Substitutions in a minibinder against a Bacteroidota four helix bundle protein

The target was a four helix bundle protein from Bacteroidota.

Target sequence: MDHKELDVWKQAMKLTSMAYNLADQLPREENFILKSQFLRSAISIPSNISEGAGRDSDKELLRFLAISLGSLAELETQYLIAVEQNYFKNSITFEEQIMNTRKLIFGFRNYIKRKNITSD

Starting minibinder: MSRARAARIMRLGLRVQGRARERRDARRLLRALGRFMKANVSGDKERIERAYDALRDLTREVARKN

The predicted pose of the binder on its target:
């Protein structure tokens, strides 16, 4: 569990760092609310993965992974809106990192779900 | 630095950032959070600890203001 957990967390941390680099493209003060929401969503992903990993039960871990997936969906939506409004340029590398991070969270969640089914 | 310690300071920093009364303080917290995230990606243990301490101290400072 620790190695899968570490891989997921590392990818979420990388995604968050990339989100900060994108947010630097928001030069105007009136964009502060969007910037804050975007970065809060990004930071919440690794934060909730790590919180869940520190819990005593797989049920709690699954709950925090679901929260992380929600934050990731929020981040993706905010990114797409920002691109549509011409606040961000398209970033293939950021989009790929979203996809990679989502894949790893799903994989980890599914691994935990399978473990709980077979341990009945 | 443990992942649990990193998660706790990030959650606290975000909470205080969202409650900051002054826009300047909210911007300072976002900048400190960004520096901490970038330090973690670098893997440089000394850089991570310095960025952690800066984020912690700023979070405490801004929290006192509500």
């Amino acid at each position: 569990m620790d190695h899968k957990e570490l891989d997921v967390w590392k990818q979420a941390m990388k995604l968050t760092s990339m989100a900060y680099n994108l947010a630097d493209q928001l030069p105007r003060e009136e964009n502060f609310i969007l910037k804050s929401q975007f970065l809060r969503s990004a930071i919440s992903i690794p934060s909730n993965i790590s919180e869940g990993a520190g819990r005593d039960s797989d049920k709690e871990l699954l709950r925090f992974l679901a929260i992380s997936l929600g934050s990731l969906a929020e981040l993706e939506t905010q990114y797409l809106i920002a691109v549509e409004q011409n606040y961000f340029k398209n970033s293939i590398t950021f989009e790929e990192q979203i996809m990679n991070t989502r894949k790893l969270i799903f994989g980890f969640r599914n691994y935990i779900k399978r473990k709980n089914i077979t341990s009945d | 630095m443990s992942r649990a310690r990193a998660a706790r300071i990030m959650r606290l920093g975000l909470r205080v950032q969202g409650r900051a009364r002054e826009r300047r303080d909210a911007r300072r917290l976002l900048r400190a959070l960004g520096r901490f995230m970038k330090a973690n990606v670098s893997g440089d243990k000394e850089r991570i600890e310095r960025a952690y301490d800066a984020l912690r101290d700023l979070t405490r400072e801004v929290a006192r203001k509500n």

All structures and binding effects described here came from model predictions, and none were measured experimentally.

The first trial, Leu14Gly + Gly34Arg, scored below the starting design. Leu14, in the binder's first helix, had rested against target Arg40 and Ile43 and made a backbone hydrogen bond with Arg40, while Gly34, in the second helix, had only grazed target Tyr20. The variant could not be placed reliably on the target. Plausibly, glycine removed useful nonpolar surface and loosened the helix, or arginine was too large for its spot.

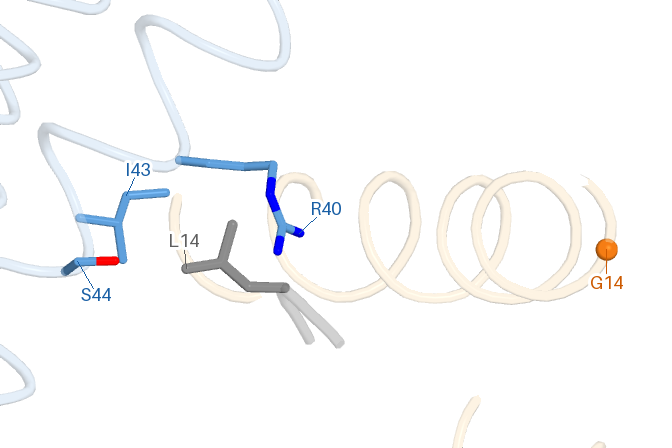
Leu14Gly overlaid on the earlier pose near target Arg40, Ile43 and Ser44, with the old side chain gray, the new one orange and target residues blue. Dashes in these pictures mark polar contacts in a single prediction; the text goes by what most predictions agree on, which may be fewer bonds.

Arg3Lys + Leu33Glu underperformed the start by a wide margin in silico. Binder Arg3 had formed a salt bridge with target Glu5 and lain against Trp9, and binder Leu33 had covered target Ile43. No dependable pose emerged. Since lysine kept the positive charge, a carboxylate facing isoleucine seemed the likelier problem, though the two changes were not separated.

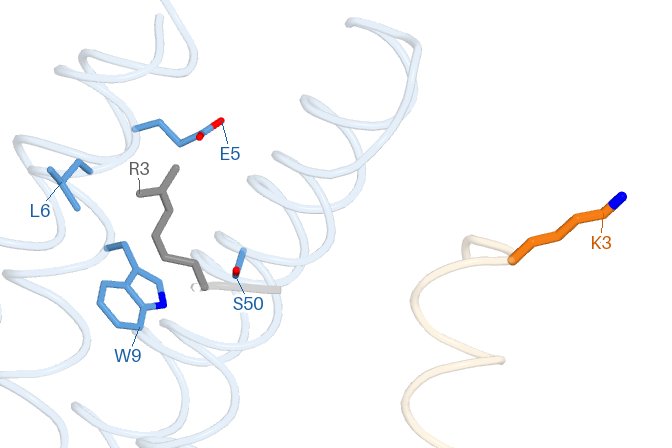
Arg3Lys superimposed on the earlier pose, with target Glu5, Leu6, Trp9 and Ser50.

With Arg27Ile + Val41Ser, computed binding went down from the start. Binder Arg27 had paired with target Glu29 and leaned on Phe32, and binder Val41 had touched target Met13. The new contacts were uncertain, but isoleucine cannot form a salt bridge, and serine offers methionine little nonpolar surface.

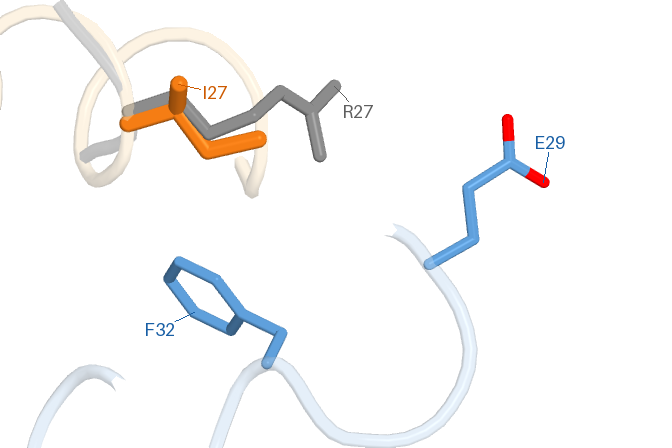
Arg27Ile beside target Glu29 and Phe32.

Arg24Glu + Leu30Arg was computed to be unfavorable relative to the start. Binder Arg24 had made no lasting contact, whereas Leu30 had sat among target Phe32, Ser36 and Leu39, with a backbone hydrogen bond to Tyr20. Pushing a charge into that largely nonpolar patch was a reasonable suspect, although there was no trustworthy pose to confirm it.

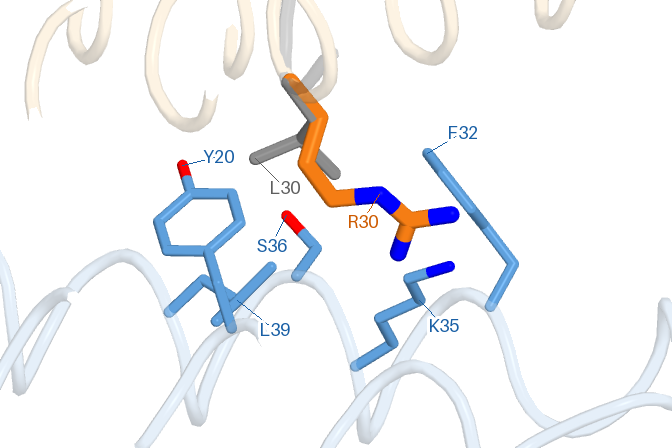
Leu30Arg laid over the earlier pose, among target Tyr20, Phe32, Ser36 and Leu39.

Arg3Leu + Arg27Glu scored far above the start and became the working design. Binder Leu3 gave up the arginine's salt bridge to target Glu5 and nestled against Met1, Trp9 and Ser50. Binder Glu27 lost the bridge to target Glu29 but stayed on Phe32. Elsewhere, binder Gly34 gained a backbone hydrogen bond to target Tyr20, binder Asn40 reached target Trp9, and binder Gln17 lost its hydrogen bond to target Ser36. Exposed salt bridges often contribute little, so a leucine fitting against the tryptophan ring may have outweighed them, but the gain belonged to the pair.

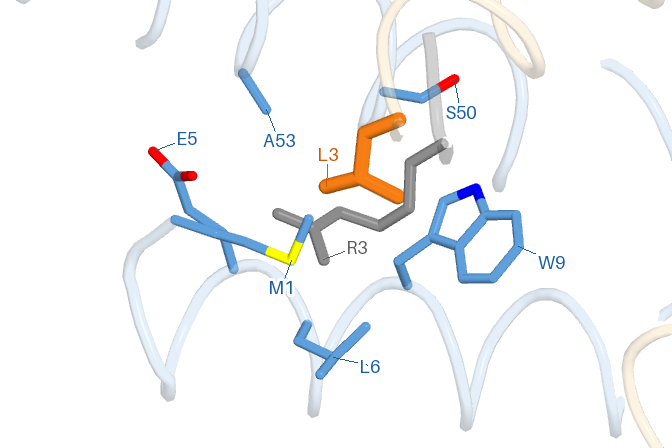
Arg3Leu with target Met1, Glu5, Trp9 and Ser50.

Computed binding fell sharply when Ala7Met + Leu30Ile was added to this working design. Binder Ala7 had fitted against target Ser50 and Glu51, and binder Leu30 against target Ser36 and Leu39. The model found no convincing placement for the variant. Methionine may have needed more room than alanine's site allowed, and isoleucine, which branches next to the backbone, may have failed to reproduce leucine's fit.

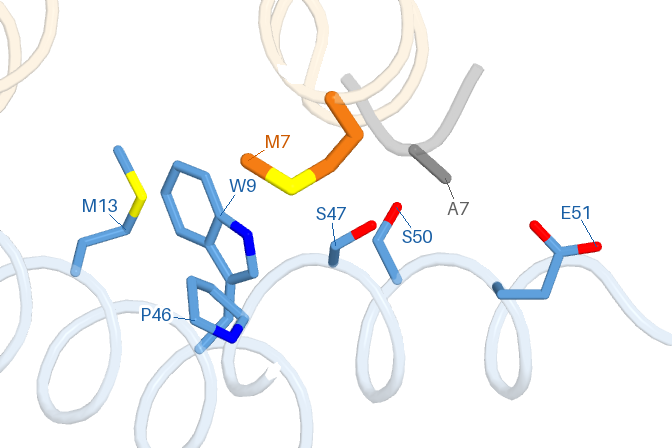
Ala7Met near target Trp9, Ser47, Ser50 and Glu51.

Leu3Glu + Arg11Phe scored far below the working design. Binder Glu3 still touched target Met1 and Trp9, trading Ser50 for Leu6, which left a charge in nonpolar surroundings. Binder Arg11 had made a salt bridge with target Glu51, whereas phenylalanine found no stable partner. The links from binder Gly34 and Asn40 to target Tyr20 and Trp9, respectively, also disappeared. Either the misplaced acid or the missing ion pair could have been costly.

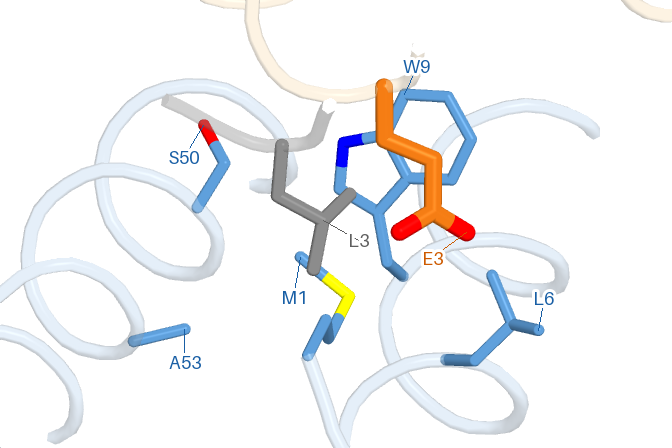
Leu3Glu alongside target Met1, Leu6 and Trp9.

Leu3Phe + Ala7Lys was computed to be strongly unfavorable. Binder Phe3 kept leucine's partners and added target Ala53, and binder Lys7 lay against target Ser50 and Glu51 as alanine had, without forming a salt bridge. However, binder Met10 came off target Ser47, and binder Asn40 off target Trp9. The larger side chains may have held neighboring parts of the interface apart while preserving their own contacts.

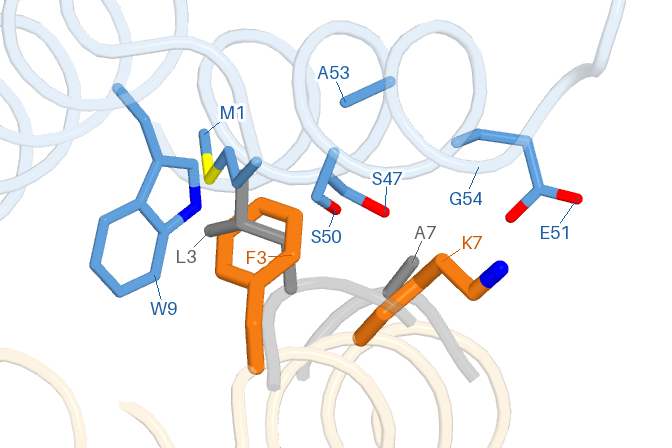
Leu3Phe + Ala7Lys with target Met1, Trp9, Ser50, Glu51 and Ala53.

The next trial, Arg11Val + Arg23Phe, badly underperformed the working design in silico. Binder Val11 only brushed target Ser47 and Glu51, and the salt bridge to Glu51 was gone. Binder Phe23 touched target Glu29 and Phe32 but could not replace arginine's bridge to Glu29, and binder Glu27 slipped off that same Phe32. Two target acids had lost their positive partners together, which may explain the drop.

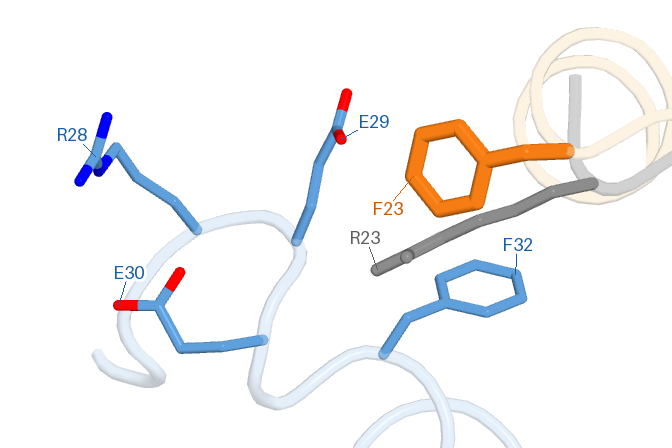
Arg23Phe next to target Arg28, Glu29 and Phe32.

Ala7Asp + Asn40Asp sent computed binding steeply down. In the working design, Ala7 had adjoined target Ser50 and Glu51, and binder Asn40 had rested on target Trp9 and Met13. The variant's position was unresolved, so repulsion from Glu51 and the cost of putting a charge against nonpolar residues remained only possible explanations.

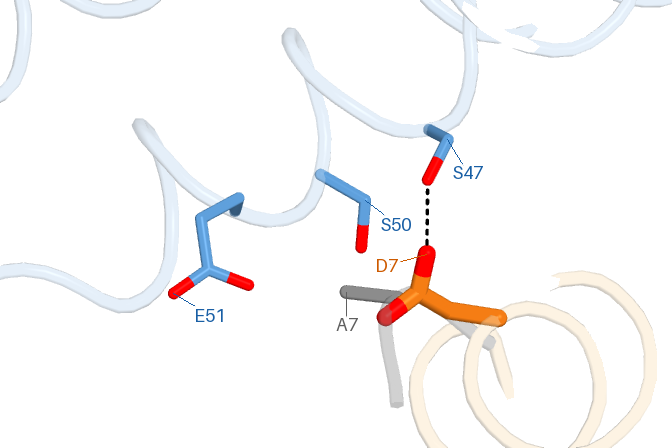
Ala7Asp with target Ser47, Ser50 and Glu51.

Ala7Ser + Leu14Ser scored far below the working design. Binder Ser7 made hydrogen bonds to the backbone of target Ser47 and Glu51 and further ones to Ser50 and Glu51, and binder Gln17 regained its bond to target Ser36. Binder Ser14, though, scarcely reached target Arg40 and Ile43, where leucine had been seated. New hydrogen bonds largely replace bonds to water, so they may have done little to offset the lost packing.

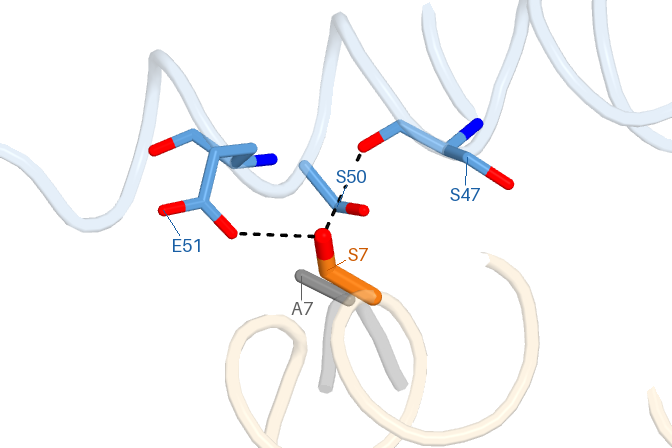
Ala7Ser facing target Ser47, Ser50 and Glu51.

Met10Leu + Arg11Lys outperformed the working design in silico, and both substitutions were carried forward. Binder Leu10 lay on target Ser47 as methionine had. Binder Lys11 preserved the salt bridge to target Glu51 and also packed against that residue, despite coming near the like charge of target Arg55. Binder Ala6 picked up a contact with target Trp9. A less flexible side chain at position 10 or a closer fit at position 11 could have helped, but the trial did not distinguish them.

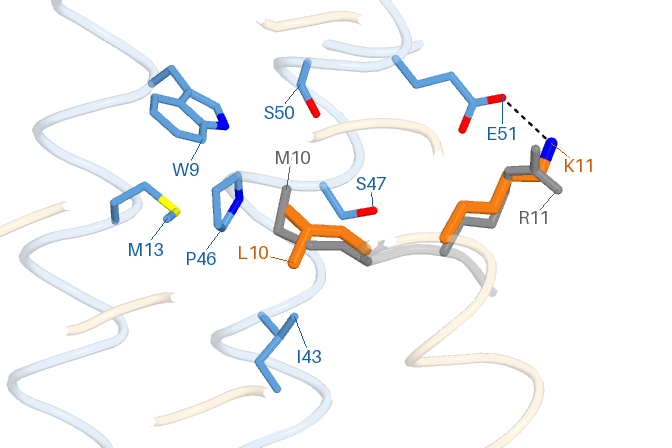
Met10Leu + Arg11Lys near target Trp9, Ile43, Ser47 and Glu51.

Against the updated working design, Arg23Phe + Met37Tyr was computed to be highly unfavorable. Binder Arg23 had been hydrogen bonding to the loop backbone at target Arg28 and Glu29, and phenylalanine retained only the Phe32 contact. Binder Tyr37 kept methionine's contacts with target Met13, Thr16 and Ile43 and added Ser17 and Pro46. Binder Glu27 gained packing on target Arg28, while binder Lys11 lost its packing on target Glu51. The missing loop bonds or an awkwardly fitting ring may have outweighed the broader contact.

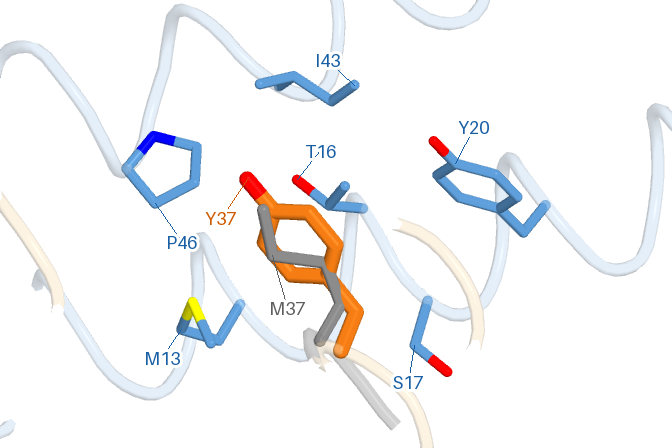
Met37Tyr among target Met13, Thr16, Ser17, Ile43 and Pro46.

For Ala6Met + Met37Trp, computed binding went down a long way. Binder Met6 touched target Trp9, as alanine had. Binder Trp37 held on to target Met13 and Thr16 and reached Ser17 and Pro46, but left Ile43, which binder Leu10 now contacted. Binder Gln17 switched its hydrogen bond from target Arg40 to Ser36. These shifts suggested an interface adjusting to excess bulk, without clearly accounting for so large a loss.

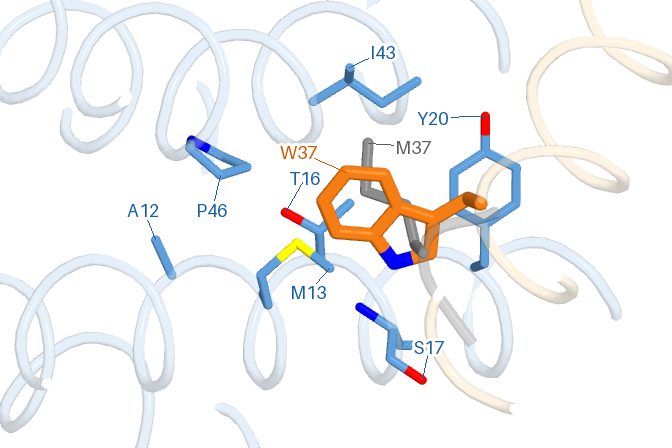
Met37Trp with target Met13, Thr16, Ser17, Ile43 and Pro46.

Leu3Ile + Ala7Tyr greatly underperformed the working design in silico. Binder Leu3 had been touching target Glu5, Trp9 and Ser50, whereas isoleucine met Met1, Leu6 and Trp9. Binder Tyr7 kept target Ser50 and added packing and a hydrogen bond with Glu51, but binder Leu10 lost target Ser47. This echoed the variant with lysine at position 7, where a large residue also coincided with lost contact one helical turn along.

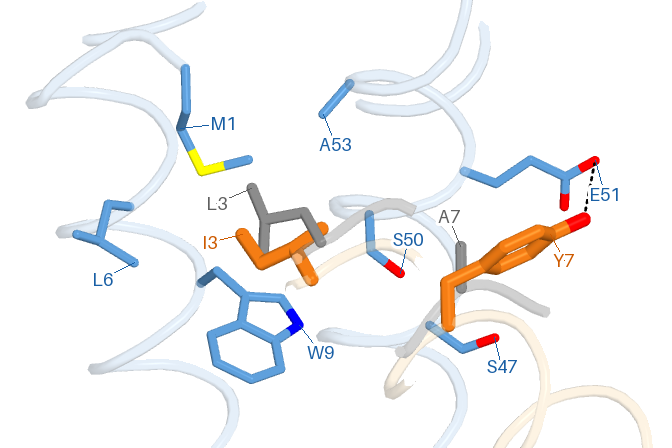
Leu3Ile + Ala7Tyr beside target Met1, Leu6, Trp9, Ser50 and Glu51.

Leu33Ile + Met37Gly scored far below the working design. Binder Ile33 maintained the contact with target Ile43. Binder Gly37 only skimmed target Met13, where methionine had spanned Met13, Thr16 and Ile43, and binder Lys38 lost its hydrogen bond to target Asn21. An unfilled space and a more flexible second helix were plausible causes, though a cost from isoleucine could not be excluded.

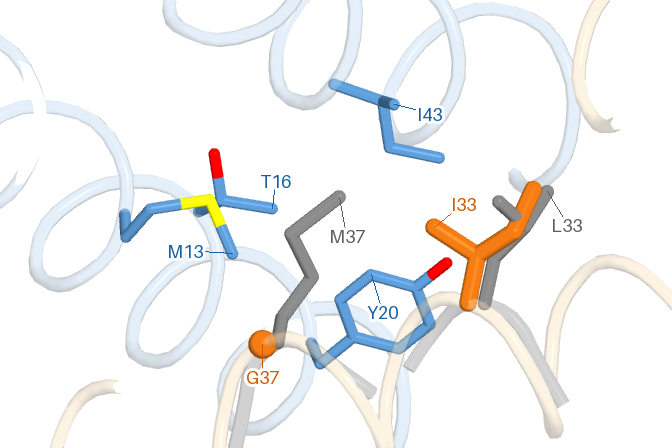
Leu33Ile + Met37Gly opposite target Met13, Thr16, Tyr20 and Ile43.

Leu10Met + Gly18Glu was computed to be unfavorable. The restored binder Met10 still lay on target Ser47, and binder Leu3 gained target Met1. Binder Glu18 pressed against target Arg40, which glycine had hardly reached, but no salt bridge formed, and the backbone hydrogen bond between binder Leu14 and that arginine was lost. Disturbing the arginine may have mattered, so this was no clean test of leucine against methionine.

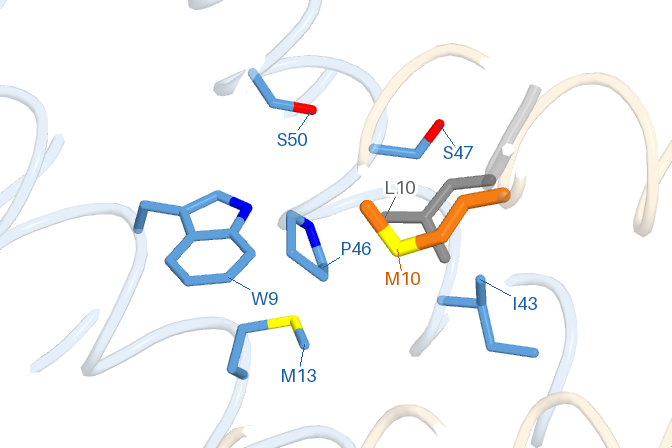
Leu10Met near target Ile43, Pro46 and Ser47.

Computed binding dropped heavily with Leu3Gln + Leu14Glu. Binder Gln3 stayed on target Trp9 but exchanged Glu5 and Ser50 for Met1 and Leu6. Binder Glu14 kept target Ile43 yet lost both the packing and the backbone hydrogen bond with Arg40, despite their opposite charges. Binder Ala7 left target Ser50, while binder Leu10 gained target Pro46. Both substitutions put polar groups against nonpolar surface, probably at a cost in shed water.

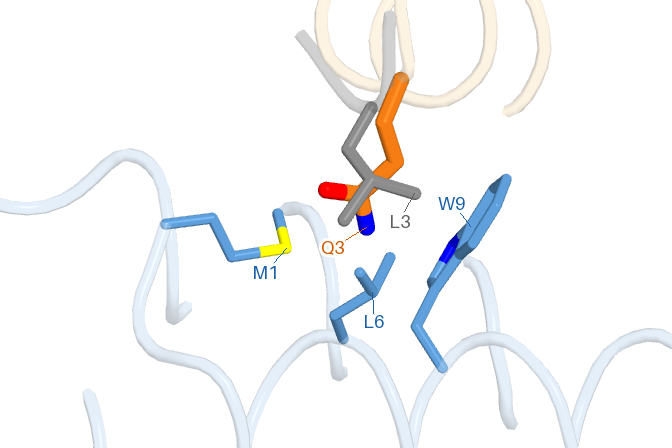
Leu3Gln with target Met1, Leu6 and Trp9, the old binder overlaid on the new pose.

Leu14Glu + Arg23Lys underperformed the working design severely in silico. Binder Glu14 again kept target Ile43 and lost Arg40, this time hydrogen bonding to Ser47. Binder Lys23 remained on target Phe32 without arginine's bonds to the backbone of Arg28 and Glu29. Positive charge alone apparently did not reproduce that grip on the loop, although its share of the loss was unknown.

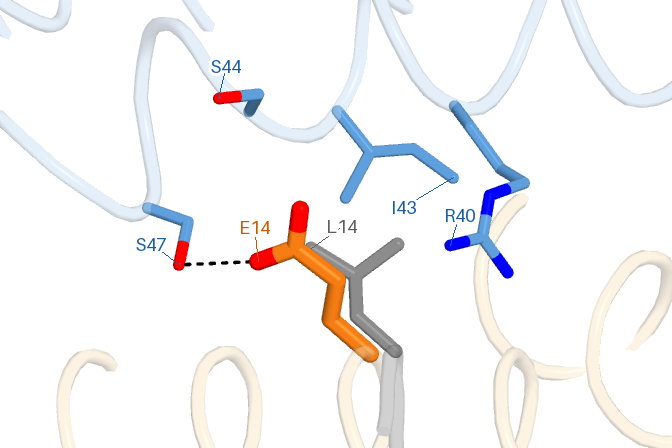
Leu14Glu with target Arg40, Ile43, Ser44 and Ser47.

The best design overall carried Arg3Leu + Met10Leu + Arg11Lys + Arg27Glu. It scored far above the start, and its interface was predicted with confidence.

Final sequence: MSLARAARILKLGLRVQGRARERRDAERLLRALGRFMKANVSGDKERIERAYDALRDLTREVARKN

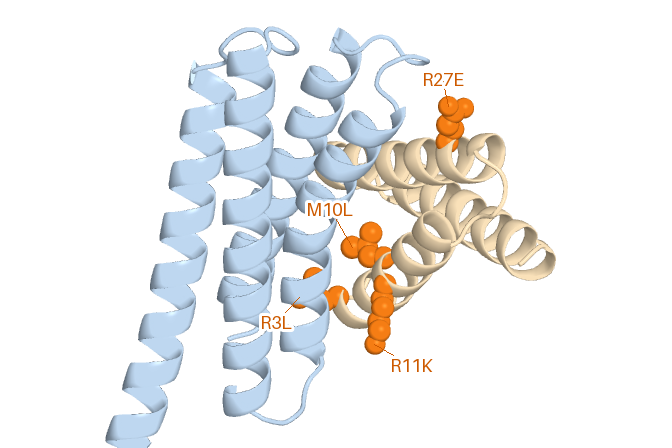
The whole final complex, with the target pale blue, the binder pale orange and the side chains that differ from the start as orange spheres.

Because substitutions always came in pairs, the preferences at individual positions were inferences. On the binder's first helix, the predictions favored leucine at position 3 against target Trp9, a small alanine at 7 against target Ser50, and leucine at 14 across target Arg40 and Ile43. They also favored a positive residue at 11 to pair with target Glu51, best as lysine alongside leucine at 10.

On the second helix, they favored arginine at 23 to bond with the target's loop backbone at Arg28 and Glu29, and accepted glutamate at 27 beside target Arg28 and Phe32. Binder Leu30, Leu33 and Met37 supplied the nonpolar surface for target Leu39, Ile43 and Met13, with binder Gly34 lying close to target Tyr20.

The changes to avoid, according to these predictions, were polar or charged replacements for the interface leucines, anything larger than alanine at 7, aromatic rings or glycine at 37, and nonpolar residues at 11 or 23. Even isoleucine in place of leucine appeared only in losing variants. Extra contacts and hydrogen bonds often accompanied lower computed binding, and the predictions generally favored aliphatic side chains of matching size and shape, with a few well-placed charges around them.